Design review of a minibinder against a bacterial sorting domain protein

The target is a bacterial secretion system C-terminal sorting domain-containing protein, or possibly one domain of it.

Target sequence: MKYKLLLILLFTNLIYSQTTHQLNWNMSSTNQQITIAVDDVVIWTWGSGTHNLRSTGGMEMFESDYYGPGYQFSHTFTVPGVTTYICDPHPNSMYGTVTVTATASVGEQDLFNFNISPVPASDIINISFDNIGNDQISIEVYDLLGRQNMSTISNVTNGKTSLNISGLTRGIYIVKATSGSTTSVRRFIKE

Starting binder sequence: MSEELQERMADIGEFMILRDPELQESFTEAIEKYLDTEELEEVVESYYEIAKAMREEARKRRENQ

Backbone model:
Amino acid sequence: MKYKLLLILLFTNLIYSQTTHQLNWNMSSTNQQITIAVDDVVIWTWGSGTHNLRSTGGMEMFESDYYGPGYQFSHTFTVPGVTTYICDPHPNSMYGTVTVTATASVGEQDLFNFNISPVPASDIINISFDNIGNDQISIEVYDLLGRQNMSTISNVTNGKTSLNISGLTRGIYIVKATSGSTTSVRRFIKE
Amino acid sequence: MSEELQERMADIGEFMILRDPELQESFTEAIEKYLDTEELEEVVESYYEIAKAMREEARKRRENQ
Repeated sequence: MKYKLLLILLFTNLIYSQTTHQLNWNMSSTNQQITIAVDDVVIWTWGSGTHNLRSTGGMEMFESDYYGPGYQFSHTFTVPGVTTYICDPHPNSMYGTVTVTATASVGEQDLFNFNISPVPASDIINISFDNIGNDQISIEVYDLLGRQNMSTISNVTNGKTSLNISGLTRGIYIVKATSGSTTSVRRFIKE
Repeated sequence: MSEELQERMADIGEFMILRDPELQESFTEAIEKYLDTEELEEVVESYYEIAKAMREEARKRRENQ
């Protein structure tokens, strides 16, 4: 009993995801632009020449010393907002902007809407999409235990497609629809 | 099993299938192990609290934009 609660507590650490972003830092690093999430790390890798890296304005403060090729400078961004940076001796050639969003990766994936009808359904569900007219969409269907019962690539025409569910047992199901990198979920009831 | 328990399992599944496949696999294994036991509701409640904490953290990150 108590180690089951310990296992659950260990899993709470999985809700924090950190991504590391790699950038070059050289005379071609003109007007670098990157958008990252809070708690992400940026690593700059020095190219040819001798450079520093210094924040010049915005939400975060950092500065390196002067180094040559192969040096790496990293900074973890923890404050939403914009930070500008520069190489002091090369201000017109080497500068950039990091934009930090408060949006966690966990919160971004429900970006498109779709609806399932009827609910409850017997043999067929109809799926309609708000922002997708004609495309191929990955559709996965899961039962309440989280086991995948169906997986298919569906052709969406005029924002609509259908799925034959006659082989499913009665119960609650979760549909995961994926378009490119964007994913959304909805539930339905099979009768 | 009760409608309340099924609703909690669906809430867990919607979040974890979307966001954390490894945690979802752990949930499936735990449910299968405890399915016919008196422990099932406690197991589901434990995973429900994890899903709730993850959902709250995602909401907080969105609000800080």

All structures and effects on binding described here come from computed models of the complex, and none is measured.

The first design makes two mutations in the binder, Arg19Ala in helix 1 and Arg62Leu in helix 3. Arg19 only grazes the target's Gly107 and Gln109, and Arg62 has similarly faint contact with its Ala102 and Gly107. The design is predicted to bind about as well as the start. Ala19 brushes target Ser105 and Val106, Leu62 rests against target Ala102, and the binder's Glu14 gains contact with target Val185. Neither arginine seems essential, and the new contacts bring no net benefit, so the starting design stays.

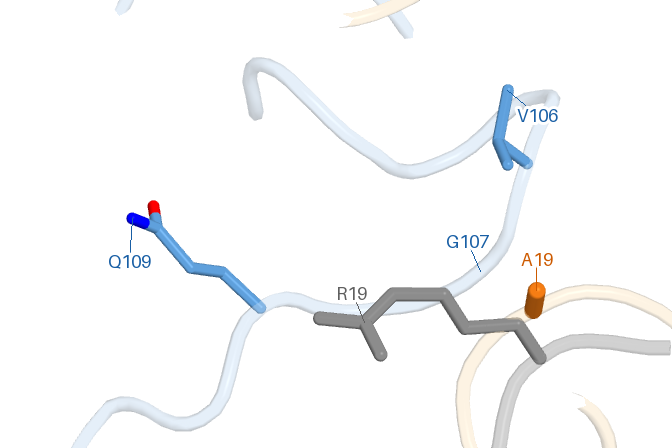
Arg19Ala is shown near target Val106, Gly107 and Gln109, with the old side chain in gray, the new one in orange and target residues in blue. Here and below, any dashes link polar atoms that lie close in one sampled model; the text goes by what most predictions agree on, which may be fewer bonds.

Asp20Asn, in the loop after the binder's first helix, is paired with Asn64Asp at the end of helix 3. Asp20 lightly touches target Leu14, while Asn64 has no consistent partner on the target. Predicted binding is essentially unchanged. The binder shifts, leaving Asn20 just within reach of target Ile15 and Asp64 still unengaged. Moving a negative charge between two such peripheral sites probably matters little, and neither mutation is kept.

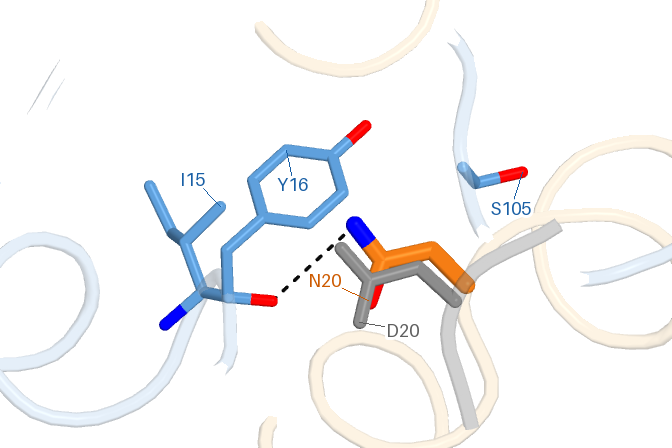
Asp20Asn is shown near target Ile15, Tyr16 and Ser105, with the old binder laid onto the new pose.

Met9Gln changes a helix 1 residue that lies against the target's Leu144. This design is predicted to bind far worse than the start. It has no reliable placement on the target, so the contacts of Gln9 cannot be read. Glutamine is close to methionine in length but ends in a polar amide, which suggests that target Leu144 needs a nonpolar partner here. Met9 stays.

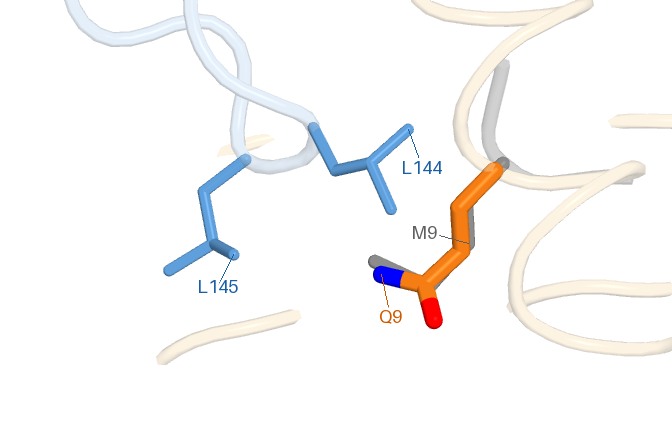
Met9Gln is shown beside target Leu144 and Leu145, with the variant laid onto the earlier pose.

In the binder's helix 2, Phe27Glu replaces an aromatic ring that makes only glancing contact with target Leu144. The prediction is for far worse binding, and the model does not settle on a trustworthy complex. The ring's slight contact does not explain so large a loss. It may help hold the binder's helices together, or a carboxylate may be costly so near the target's leucines. The mutation is dropped.

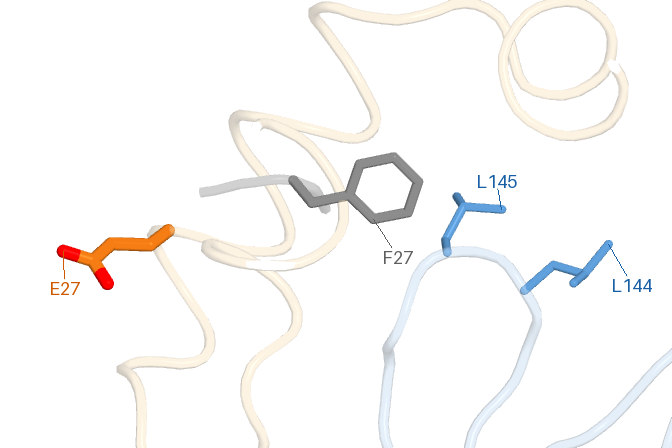
Phe27Glu is shown beside target Leu144 and Leu145, with the variant laid onto the earlier pose.

The next design combines Gln24Glu in helix 2 with Tyr47Trp in helix 3. The binder's Gln24 skims target Leu145 and Gly146, and its Tyr47 leans on target Ile8. Together the mutations are predicted to bind far worse than the start, with no dependable arrangement of the two chains. A new charge beside an uncharged stretch of the target could be responsible, as could a larger ring that fits poorly, but the two effects cannot be separated. Both are discarded.

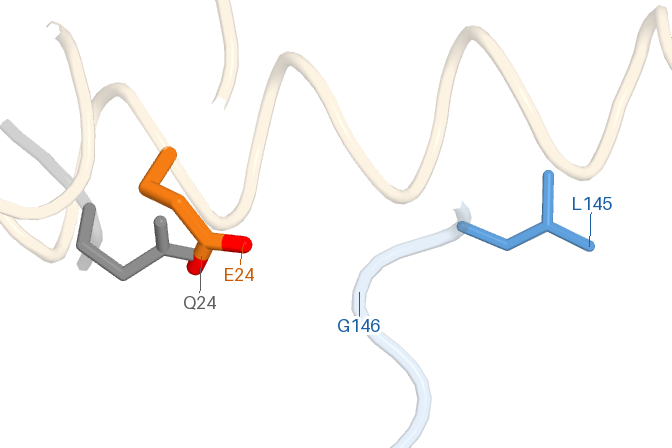
Gln24Glu is shown with target Leu145 and Gly146.

Glu32Pro in helix 2 comes with Glu42Leu in helix 3. The binder's Glu32 forms a salt bridge with target Arg147, whereas its Glu42 scarcely reaches target Met1. Binding is predicted to be far worse, and the binder's position becomes too uncertain to assign contacts. Proline is the likelier cause, since it cannot form the salt bridge and lacks the backbone amide hydrogen that a helix uses, though it is not tested alone. The starting design remains the best design so far.

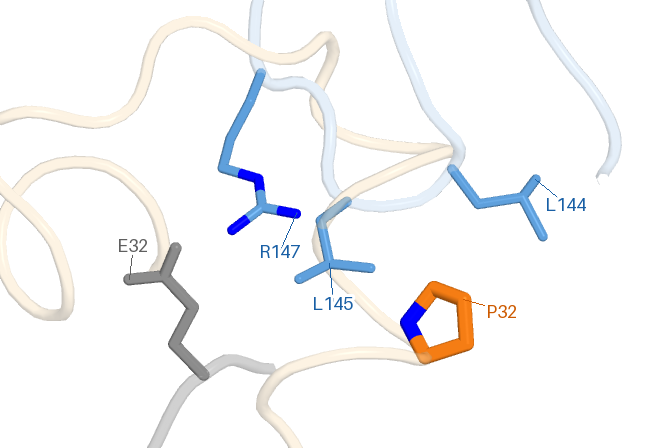
Glu32Pro is shown near target Leu144, Leu145 and Arg147, with the variant laid onto the earlier pose.

Ser46Glu puts a longer, charged side chain into helix 3, where the binder's serine sits against target Ile8. The design is predicted to bind neither better nor worse. The pose moves, and Glu46 makes no lasting contact with the target. The serine's contact therefore looks dispensable, but with nothing gained the mutation is not carried forward.

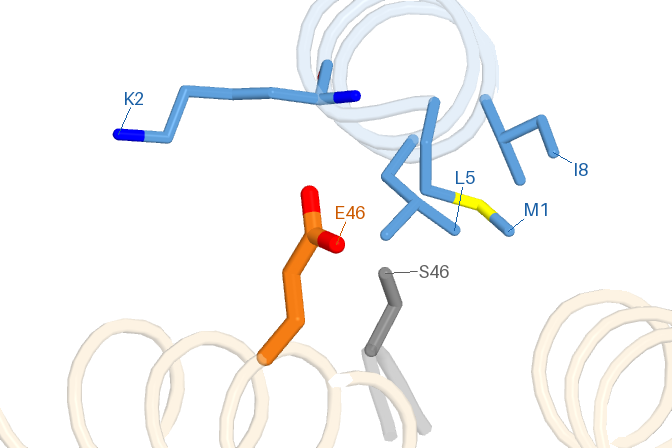
Ser46Glu is shown with target Met1, Lys2, Leu5 and Ile8.

Gly13Leu adds a side chain in helix 1, where the binder's glycine only just touches target Ile174. This design is predicted to bind better than the start. The binder repositions, Leu13 settles against target Leu144 and Gly146, and the binder's Gln24 gains a hydrogen bond to the backbone of that same glycine. Leucine probably fills a space beside the target's hydrophobic loop, and it may also steady the helix, since it favors helical structure much more than glycine does. This becomes the best design so far.

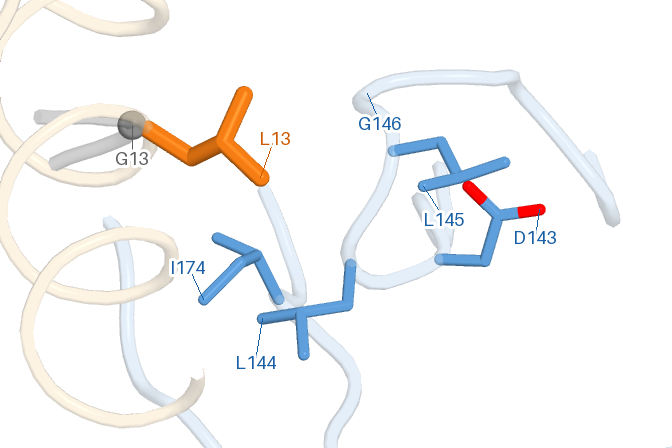
Gly13Leu is shown among target Asp143, Leu144, Leu145, Gly146 and Ile174, with the old binder laid onto the new pose.

With Leu13 in place, Arg19Tyr and Asp20Ser alter the end of helix 1 and the loop that follows. In the current pose, neither original residue keeps a contact with the target. Predicted binding is better than with Gly13Leu alone. The pose adjusts and Tyr19 lies against target Val106 and Gln109, while Ser20 stays clear. The ring plausibly extends the buried surface, although the serine could contribute by changing the loop's shape or charge. Both mutations are carried forward.

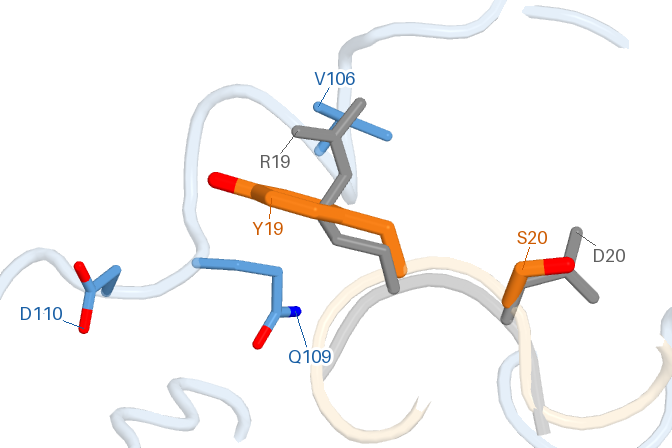
Arg19Tyr and Asp20Ser are shown near target Val106, Gln109 and Asp110, with the old binder laid onto the new pose.

Leu18Tyr in helix 1 is tried together with Thr28Leu in helix 2. The binder's Leu18 nestles among target Gln109, Asp110, Thr183, Ser184 and Val185, and its Thr28 both touches target Leu145 and hydrogen bonds to that residue's backbone. The pair is predicted to bind far worse than the best design so far, and no credible pose emerges. Tyrosine may be too bulky for the site that Leu18 occupies, and leucine lacks threonine's hydroxyl, so either could contribute. Neither is kept.

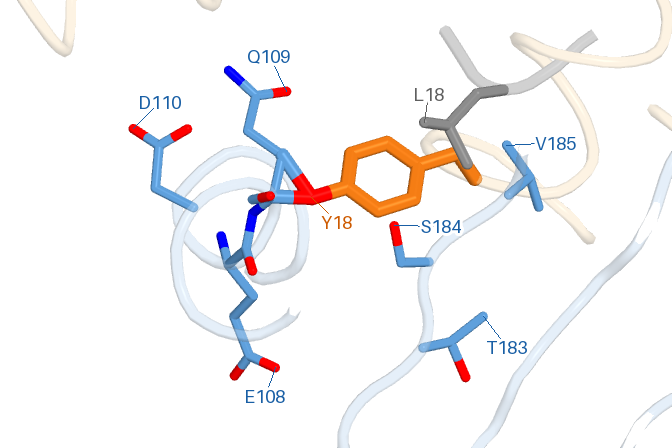
Leu18Tyr is shown with target Glu108, Gln109, Asp110, Thr183, Ser184 and Val185.

Another design joins Leu13Ser to Arg62Tyr. The binder's Leu13 covers target Leu144 and Gly146, while its Arg62 now grazes target Val106. The result is far worse predicted binding. In a shifted pose, Ser13 makes only faint contact with target Leu144, Gly146 and Ile174, and the binder's Thr28 no longer rests against target Leu145. Helix 3 gains contacts, from Tyr62 to target Gly107 and from Ala58 to target Val106, but they do not compensate. Losing nonpolar bulk at position 13 is the likely cause, given the effect of Gly13Leu alone, though the tyrosine may share the blame. Both mutations are set aside.

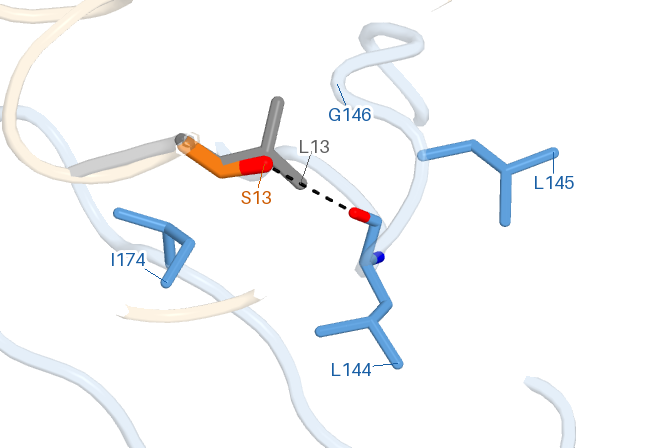
Leu13Ser is shown near target Leu144, Leu145, Gly146 and Ile174, with the old binder laid onto the new pose.

Thr28Glu, on its own, replaces the helix 2 threonine that contacts target Leu145 and hydrogen bonds to its backbone. The design is predicted to bind worse. Glu28 lies against target Gly146 and Arg147 instead, with no salt bridge seen despite the opposite charges. The pose shifts, and the binder's Gln24 loses its hydrogen bond to target Gly146. Giving up both bonds to the backbone of this loop may be what costs the design, and Thr28 is retained.

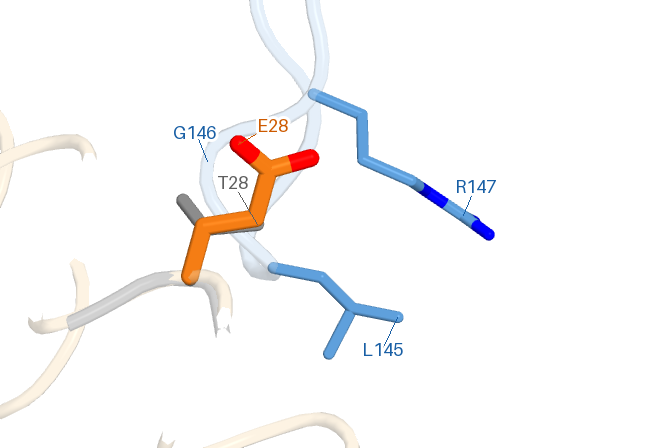
Thr28Glu is shown beside target Leu145, Gly146 and Arg147, with the old binder laid onto the new pose.

Leu13Met and Arg62Glu revisit the binder's leucine against target Leu144 and Gly146 and its arginine at the edge of target Val106. Binding is predicted to be worse than for the best design so far. Met13 keeps the leucine's partners and also reaches target Tyr142, while Glu62 has no stable contact. The binder moves, however, and its Gln24 again loses the hydrogen bond to target Gly146. Branched leucine may fit this spot better than the longer, more flexible methionine, but the charge reversal at position 62 could also matter. The design is not adopted.

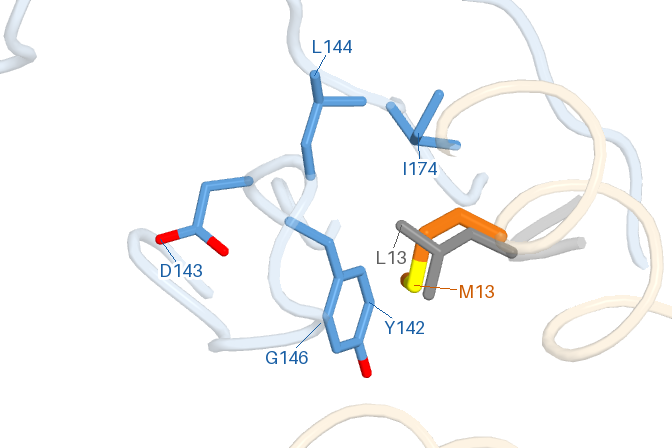
Leu13Met is shown among target Tyr142, Asp143, Leu144, Gly146 and Ile174, with the old binder laid onto the new pose.

Gln24His and Ile31Ala both fall in the binder's helix 2. Gln24 hydrogen bonds to the backbone of target Gly146, and Ile31 presses against target Leu145. This design is predicted to bind better. His24 keeps the hydrogen bond and adds close contact with target Tyr142 and Gly146, while Ala31 still touches target Leu145. In the adjusted pose, the binder's Glu32 lies along target Arg147 and its Leu35 reaches target Leu145. The histidine ring may offer packing and hydrogen bonding at once, and the smaller alanine may let the helix sit closer, but neither is tested alone. Both join the best design so far.

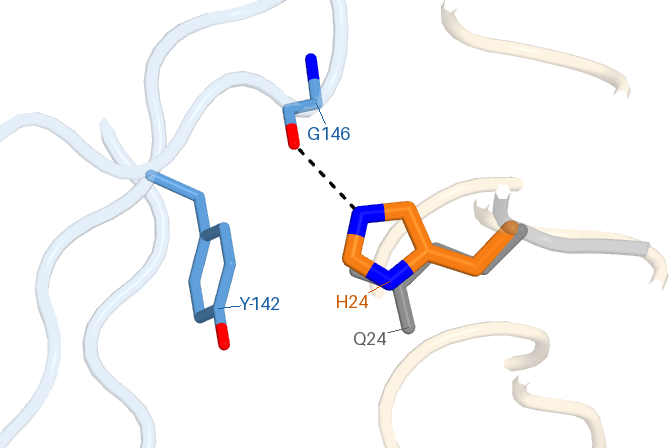
Gln24His is shown with target Tyr142 and Gly146, with the old binder laid onto the new pose.

Leu23Gln and Thr28Lys also lie in helix 2. The binder's Leu23 has no persistent target contact at this stage, while its Thr28 touches target Leu145 and Gly146 and hydrogen bonds to the leucine's backbone. Predicted binding stays about level. The pose shifts, Gln23 remains off the interface, and Lys28 lies against target Gly146 and Arg147 without the threonine's hydrogen bond. That bond thus seems dispensable in this setting. The contacts at position 28 do not explain why lysine fares better than glutamate, and the two designs also differ elsewhere. Neither mutation is kept.

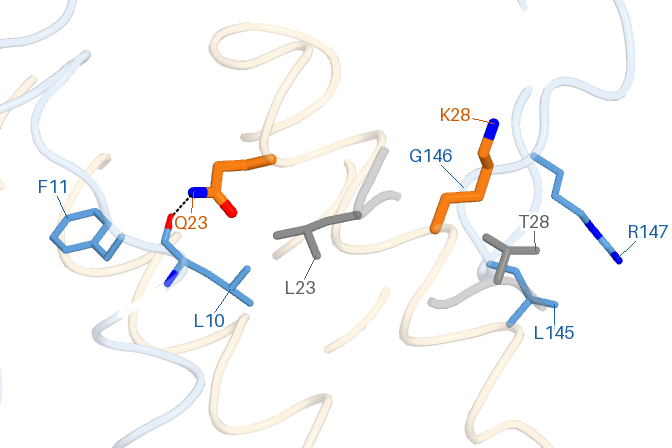
Thr28Lys and Leu23Gln are shown with target Leu10, Phe11, Leu145, Gly146 and Arg147.

The best design overall carries Gly13Leu, Arg19Tyr, Asp20Ser, Gln24His and Ile31Ala. It is predicted to bind far better than the start, and its interface is modelled with confidence.

Final binder sequence: MSEELQERMADILEFMILYSPELHESFTEAAEKYLDTEELEEVVESYYEIAKAMREEARKRRENQ

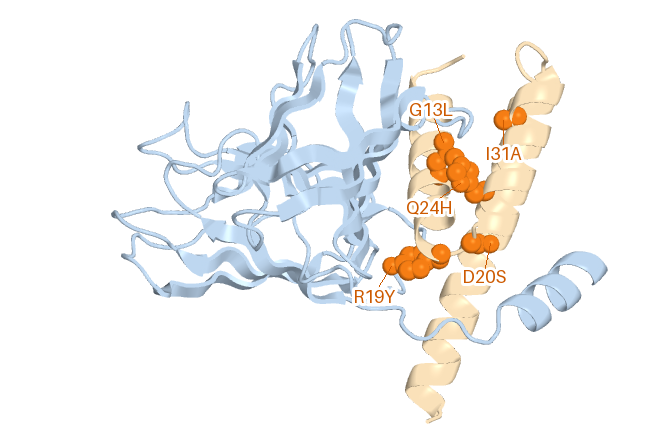
The whole final complex is shown with the target in pale blue, the binder in pale orange and the side chains that differ from the start as orange spheres.

The predictions favor a binder that surrounds the target's Leu144, Leu145 and Gly146 with mostly nonpolar side chains. The binder's Gln6, Met9 and Leu13 cover target Leu144, while its Leu13, Phe27, Thr28, Ala31 and Leu35 gather around target Leu145. Single mutations give the clearest support to methionine at 9, leucine at 13 and phenylalanine at 27. Histidine at 24, which bonds to the loop's backbone, is favored together with a small residue at 31. Threonine suits position 28, although lysine is tolerated alongside Leu23Gln.

Helix 1 also covers the target's neighboring strands in the final model. The binder's Ile17 meets target Tyr142, Ile174 and Lys176, and its Leu18 lies across target Thr183 to Val185. Its acidic Asp11 and Glu14 form salt bridges with target Arg187, though positions 11, 14 and 17 are never varied. Tyrosine at 19, against target Val106, is favored in company with serine at 20. Helix 3 looks less decisive, since its contacts move between models and changes at 46, 62 and 64 can leave predicted binding as it was.

The predictions argue against a polar amide at binder position 9 and against glutamate at 27 or 28. With less certainty, because each comes with a second mutation, they also disfavor serine or methionine at 13, proline at 32, and the pairs Leu18Tyr with Thr28Leu and Gln24Glu with Tyr47Trp.